Biochemist: How does the starting nanobody sit on its target, domain 2 of a family 20 glycosyl hydrolase from Lentzea?

The target is: MAVRRHDKEPRRRTGQFLLCKGMDIRTIGNAGEAAKLLRRHVHEETGIVLGNSPDGVVMVTHEPAMRGLGEDGYALLVSPNAIMLRAATPAGLLHGVEQLRRLLSPGGRVPAVDLTHLTAPAVAPAWM

The starting binder is: QVQLVESGGGLVQAGGSLRLSCAASGFPISDSDKRWYRQAPGKEREWVAAIDREGDNTYYADSVKGRFTISRDNAKNTVYLQMNSLKPEDTAVYYCNVKIYLSLLDSDKYWGQGTQVTVSA

Predicted starting complex, target first:
Amino acid sequence: MAVRRHDKEPRRRTGQFLLCKGMDIRTIGNAGEAAKLLRRHVHEETGIVLGNSPDGVVMVTHEPAMRGLGEDGYALLVSPNAIMLRAATPAGLLHGVEQLRRLLSPGGRVPAVDLTHLTAPAVAPAWM
Amino acid sequence: QVQLVESGGGLVQAGGSLRLSCAASGFPISDSDKRWYRQAPGKEREWVAAIDREGDNTYYADSVKGRFTISRDNAKNTVYLQMNSLKPEDTAVYYCNVKIYLSLLDSDKYWGQGTQVTVSA
Repeated sequence: MAVRRHDKEPRRRTGQFLLCKGMDIRTIGNAGEAAKLLRRHVHEETGIVLGNSPDGVVMVTHEPAMRGLGEDGYALLVSPNAIMLRAATPAGLLHGVEQLRRLLSPGGRVPAVDLTHLTAPAVAPAWM
Repeated sequence: QVQLVESGGGLVQAGGSLRLSCAASGFPISDSDKRWYRQAPGKEREWVAAIDREGDNTYYADSVKGRFTISRDNAKNTVYLQMNSLKPEDTAVYYCNVKIYLSLLDSDKYWGQGTQVTVSA
């Protein structure tokens, strides 16, 4: 069974998510570094500082059971109500955070999308 | 080749005004989100102001709201930051940034080299 390297045609869904002051990131599993990077990206792109809360609607989930995505793969779902980023590895989460940055407008708007990226193993470059 | 060149920085007394310019080449600025950032010595770079690619909406950090105005002139391919009522805490290197959208999934960001603004007490 052939594993696709990358799905480059995400489905645009109806609507958008609006990041607002006072919103929080929720992390599950080994997602702390990805959440830190996401918070930095959102601040740099919009001026908004996201907090941390178990009730946050911006969800970053390290989910080892999703091994089928590959080492650098991720699943990103943006709806009007929530952002959900899931990956089997911390590296996959970092790739997903980078993708989310590319979608982010100055007003905090993110288009609704349902995106699954399957990747061959490649170690992400060290940043900084 | 995309290029951004800032100008208009300098030394000014508190309460004064400066107008920064960011001249863009290699792409029409109407196709980009445009932002100003600043970085003071020993501090992280901070977002200051933005204008979306359509030009319909502007956004400001709370620390500059009411004093700074971002604008653009598509015919001159230039982004501006009008800075009024300047304070010593506005002292920083100011950077122009654009974000150009290549597709739904992809965008590129470009930075100028920065222009120094120094506000004396």

Structural biologist: Numbering each chain sequentially, binder R35, K99 and K109 form salt bridges with helical target E45, while framework Y37 and W47 meet its neighbours. Binder D33, A50 and Y59 surround P106 in a target loop. CDR3 hydrogen-bonds to the target backbone, and its D106 pairs with target R102. All structures and effects on binding here are computed, judged from predicted interfaces rather than measured.

Biochemist: What happens with the binder swaps N57S and L105I?

Structural biologist: N57 in CDR2 has no stable contact. L105 in CDR3 lies against target K8, P10, Q99 and L115. Predicted affinity increases, making this variant our reference, the design to build on and compare against. I105 keeps P10 and a backbone hydrogen bond to Q99 and now meets target L103, though binder Y101 loses a hydrogen bond. Isoleucine's branching may fit better, but neither swap is tested alone.

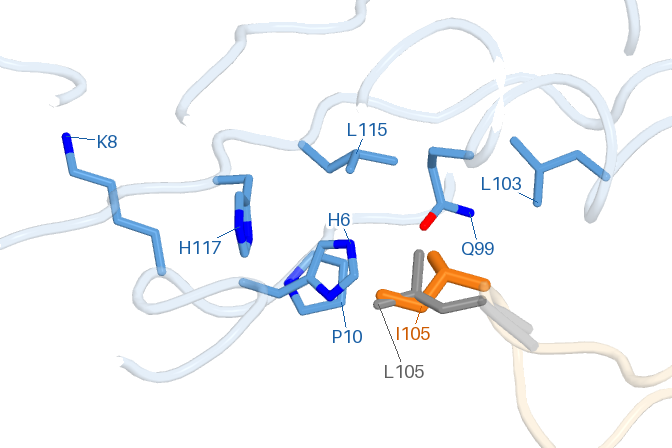
Binder L105I near target P10, Q99 and L103, with the old side chain gray, the new one orange and target residues blue. Here and below, any dashes link polar atoms that lie close in one sampled model; the text goes by what most predictions agree on, which may be fewer bonds.

Biochemist: What about L104E and K109S in CDR3?

Structural biologist: In the reference, binder L104 rests against target R12, and K109 pairs with target E45 but lies near the positive R101. There is a predicted gain, so both swaps carry forward. E104 only grazes target R12, L103 and P111, S109 has no lasting partner, and binder I105 picks up target L115. Less positive charge near the target's arginines may outweigh the lost salt bridge.

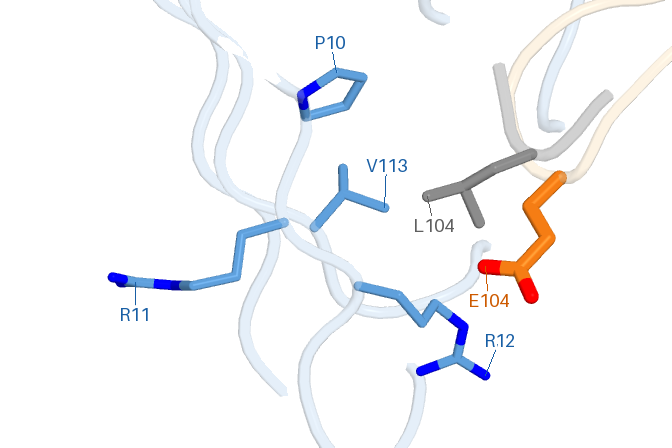
Binder L104E with target P10, R11, R12 and V113.

Biochemist: And G55D with I100L?

Structural biologist: Neither G55 in CDR2 nor I100 in CDR3 consistently touches the target. The variant is predicted to bind more tightly and becomes the reference. The new residues make no stable contact either, so the effect may be indirect. Binder E54 gains a salt bridge with target R109 and binder K99 settles against target R102, while binder R35 keeps only its salt bridge to target E45.

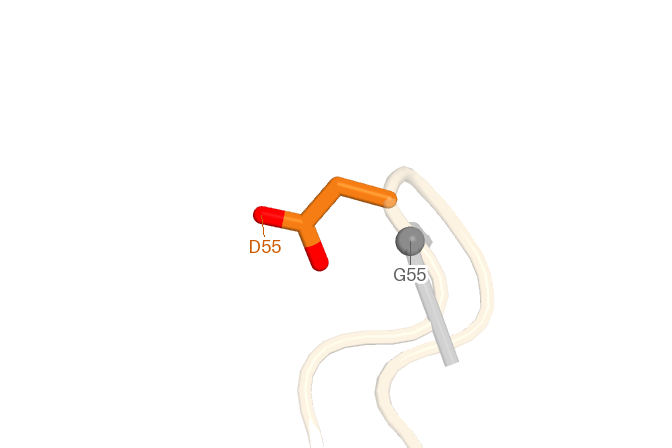
Binder G55D, with no target residue near enough to draw.

Biochemist: How do D52S and Y101H fare?

Structural biologist: D52 in CDR2 forms a salt bridge with target R109, and Y101 in CDR3 again hydrogen-bonds to the backbone of target L104. Predicted affinity is essentially unchanged, so the reference stays. S52 meets target P106 and hydrogen-bonds to R109, while H101 only brushes target R102, L104 and S105. A new salt bridge from binder D55 to R109 may offset the losses.

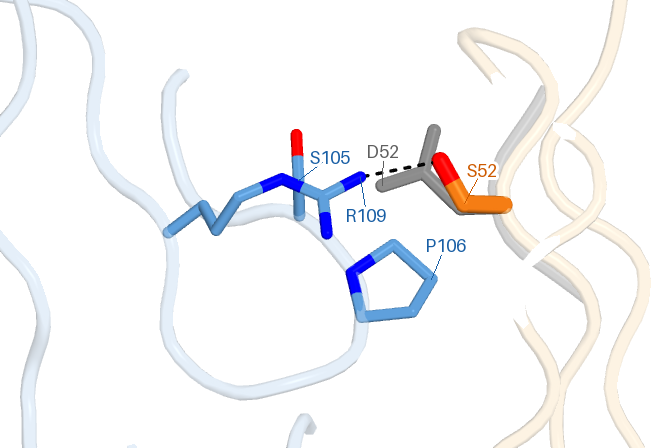
Binder D52S beside target S105, P106 and R109.

Biochemist: What follows from Y59E and S107G?

Structural biologist: Y59 in CDR2 covers target P106 and G107, and S107 in CDR3 hydrogen-bonds to the backbone of target R102. The predicted loss is large. The binder cannot be placed reliably, leaving its new contacts unknown. Glutamate probably replaces the ring's packing poorly, and glycine has no hydroxyl to offer.

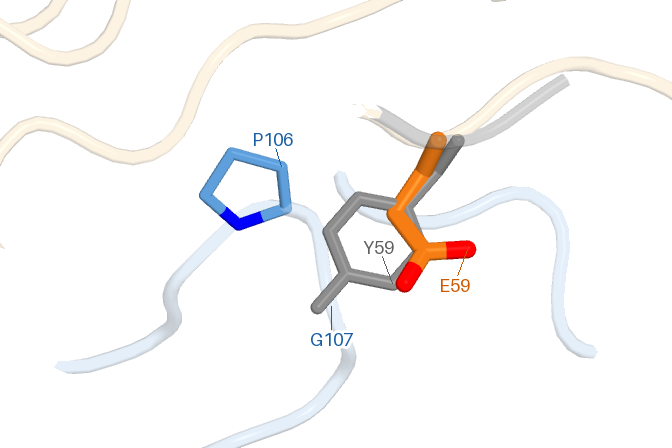
Binder Y59E with target P106 and G107.

Biochemist: And R35K with Y101S?

Structural biologist: R35 in CDR1 pairs with target E45, and Y101 bonds to the backbone of target L104. Predicted affinity decreases sharply. K35 keeps the salt bridge, but S101 loses regular contact. Serine may be too short, or lysine may imitate arginine's broad charged group poorly.

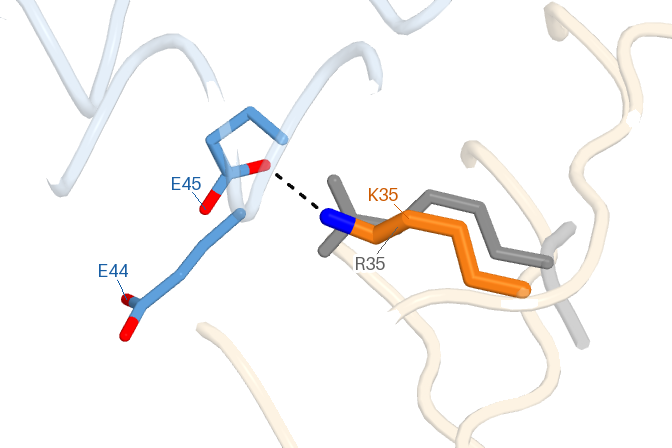
Binder R35K beside target E44 and E45.

Biochemist: What do D52L and E104S do?

Structural biologist: D52 pairs with target R109, while binder E104 just skims target R12 and L103. The swaps are expected to reduce affinity greatly, and no dependable arrangement emerges. Leucine can neither pair with nor hydrogen-bond to R109 through its side chain, which may contribute.

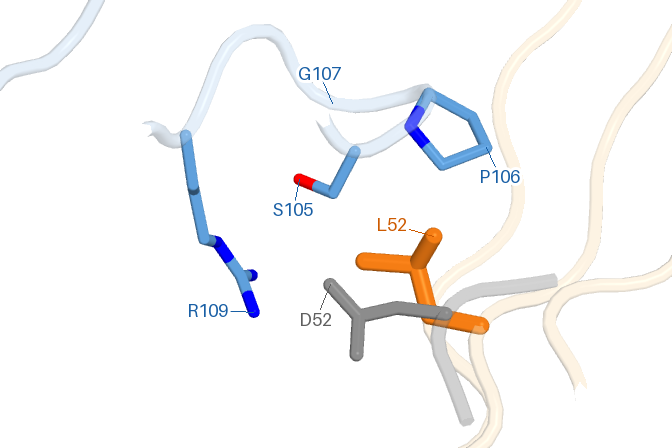
Binder D52L with target S105, P106, G107 and R109.

Biochemist: How about R53L and Y59I in CDR2?

Structural biologist: R53 sits near the like-charged target R109, and Y59 lies over target P106 and G107. This variant is predicted to bind more weakly. L53 has no stable partner and I59 reaches only P106, although binder D55 now pairs with R109. Losing the broad ring may cost more than easing the repulsion returns.

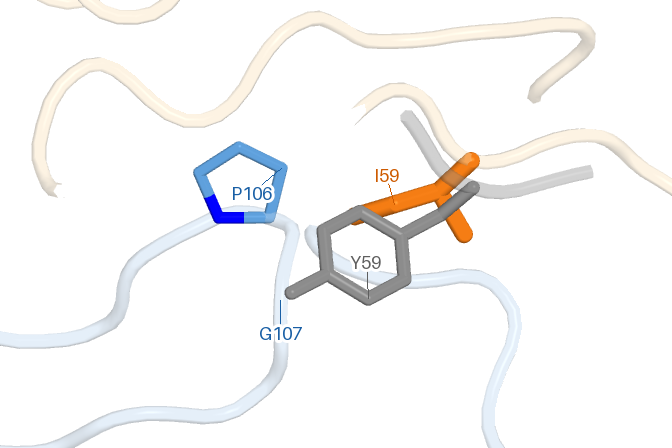
Binder Y59I beside target P106 and G107.

Biochemist: And Y59N with S107T?

Structural biologist: Y59 covers that same target loop, and S107 bonds to the backbone of target R102. The pair is predicted to be harmful. N59 scarcely reaches the loop, whereas T107 keeps the bond and leans against R102. Binder K99 loses its packing there, and binder D55 pairs with target R109. The missing ring is again a plausible cause.

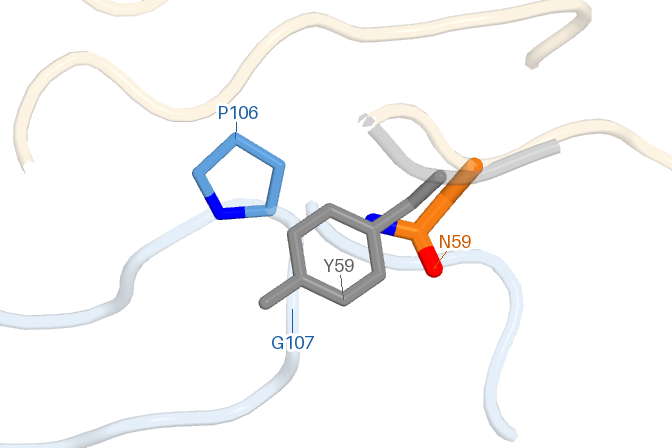
Binder Y59N near target P106 and G107.

Biochemist: What comes of R35M and D52Y?

Structural biologist: The old residues form salt bridges with target E45 and R109, respectively. Predicted affinity decreases steeply, and the modelled placement is too uncertain to read contacts from. Removing both charge pairs at once may leave the binder poorly anchored.

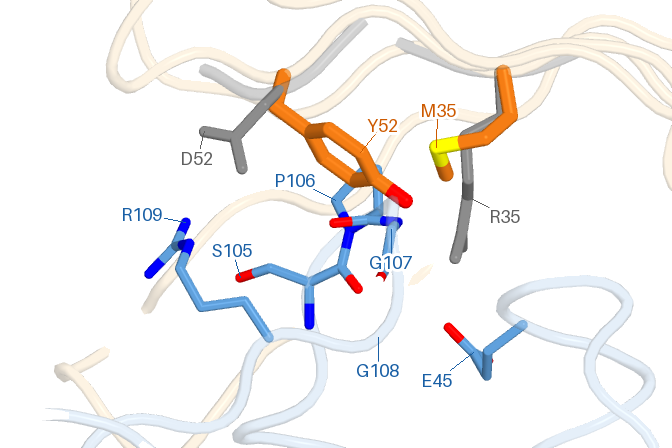
Binder D52Y and R35M, laid onto the earlier design's pose, with target E45, P106 and R109.

Biochemist: What about D33T with D52G?

Structural biologist: D33 in CDR1 rests on target P106, and D52 pairs with target R109. The result is a large predicted loss. T33 still meets P106, but G52 hardly does, and the salt bridges to R109 from both binder D52 and E54 disappear. Glycine may loosen CDR2 as well as removing a contact.

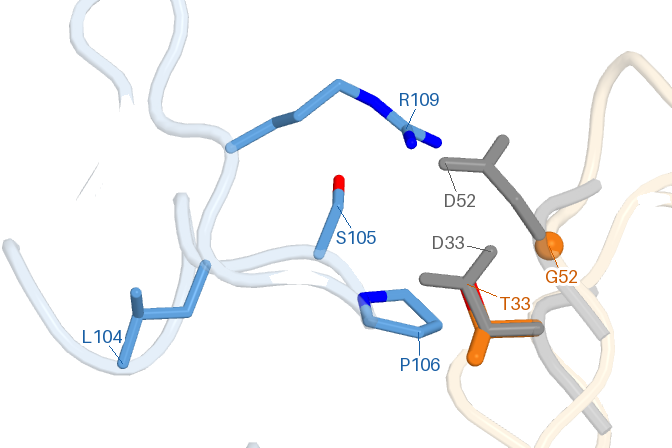
Binder D33T and D52G with target L104, S105, P106 and R109.

Biochemist: And D52K with E104Q?

Structural biologist: D52 has its salt bridge to target R109, and binder E104 lightly touches target R12 and L103. These swaps are expected to reduce affinity. Q104 keeps the faint contacts, while K52 lies against target P106 and brings a positive charge close to R109. Repulsion is the likely explanation.

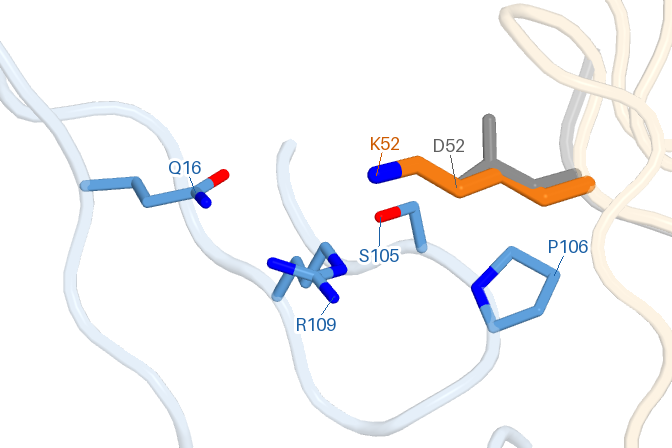
Binder D52K with target Q16, S105, P106 and R109.

Biochemist: How do Y101T and S107Q turn out?

Structural biologist: The old residues hydrogen-bond to the target backbone at L104 and R102, respectively. The variant is predicted to bind far more weakly, with no trustworthy pose. Such bonds need precise reach, so threonine may be too short or glutamine too long.

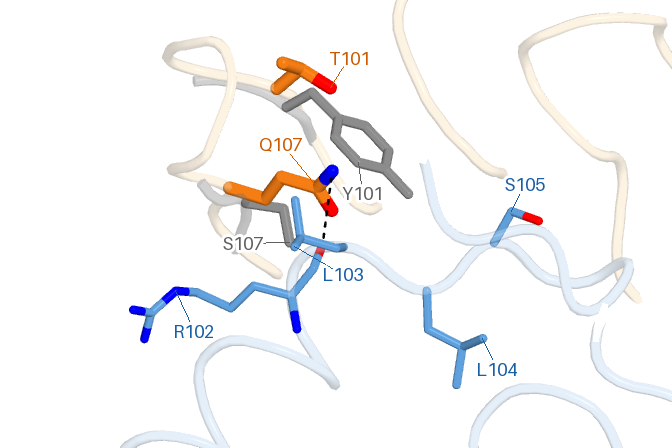
Binder Y101T and S107Q beside target R102, L103, L104 and S105.

Biochemist: What happens with I29V and D52H?

Structural biologist: I29 in CDR1 has no consistent contact, and D52 pairs with target R109. The swaps are expected to enhance affinity, and this becomes the reference. V29 still lacks a stable contact, but H52 hydrogen-bonds to target S105 and nestles against P106 and R109. That arginine trades its salt bridge with binder E54 for one with D55 and gains a hydrogen bond from binder Y59. A compact polar ring may suit this spot while a nearby acid handles the charge, though I29V could contribute.

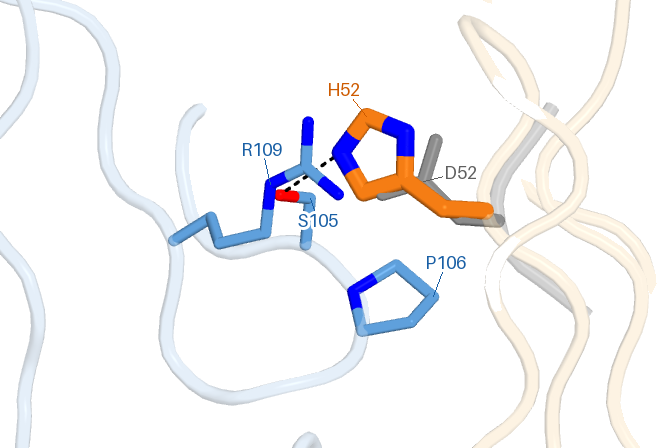
Binder D52H beside target S105, P106 and R109.

Biochemist: And D33W with I51L?

Structural biologist: D33 sits against target P106, which I51 in CDR2 only grazes. The pair is predicted to be very harmful, so the reference stands. Tryptophan may crowd the proline, but there is no reliable pose to show this.

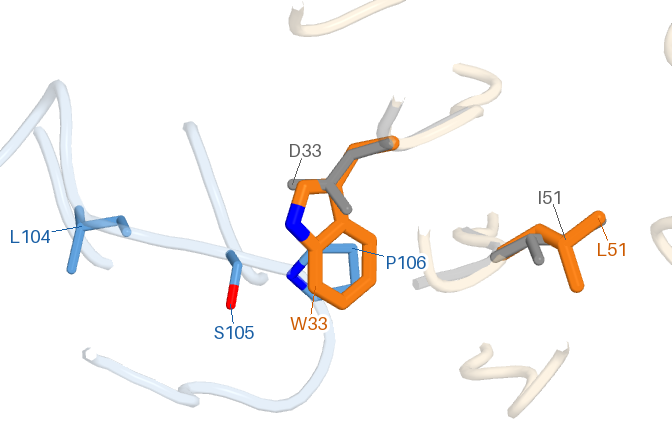
Binder D33W and I51L, laid onto the earlier design's pose, with target L104, S105 and P106.

Biochemist: Which design comes out best overall?

Structural biologist: The one carrying I29V, D52H, G55D, N57S, I100L, L104E, L105I and K109S. It shows a large predicted gain over the start and has a confidently modelled interface, in which binder E54 pairs with target R12 and binder E104 bonds to that arginine's backbone.

Its sequence is: QVQLVESGGGLVQAGGSLRLSCAASGFPVSDSDKRWYRQAPGKEREWVAAIHREDDSTYYADSVKGRFTISRDNAKNTVYLQMNSLKPEDTAVYYCNVKLYLSEIDSDSYWGQGTQVTVSA

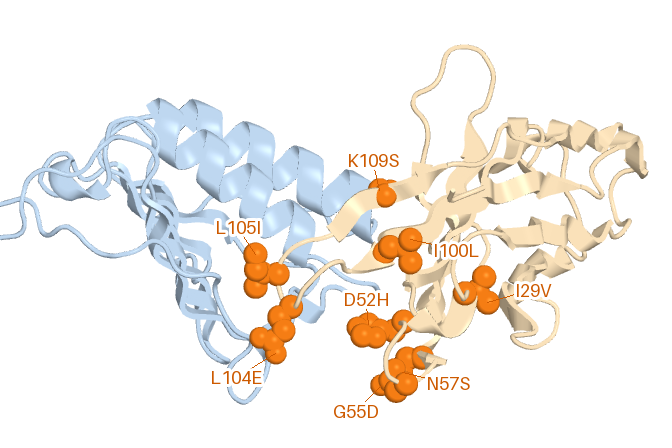
The whole final complex, with the target pale blue, the binder pale orange and side chains that differ from the start as orange spheres.

Biochemist: So what does this target want from a binder?

Structural biologist: The predictions favor a close fit around target P106, built from modestly sized binder D33 and A50, aromatic Y59 and a side chain at 52 that both packs and hydrogen-bonds, such as histidine. They also favor matched charges: binder R35 and K99 facing target E45, and acidic binder E54, D55 and D106 facing target R12, R109 and R102. Binder Y37, K99, Y101 and S107 supply hydrogen bonds to the target backbone, while W47 and I105 add hydrophobic packing.

They argue against lysine, glycine, leucine or tyrosine at binder 52, losing the ring at 59, serine or threonine at 101, and replacing D33, R35 or S107. Because the swaps all come in pairs, each preference at a single position remains an inference.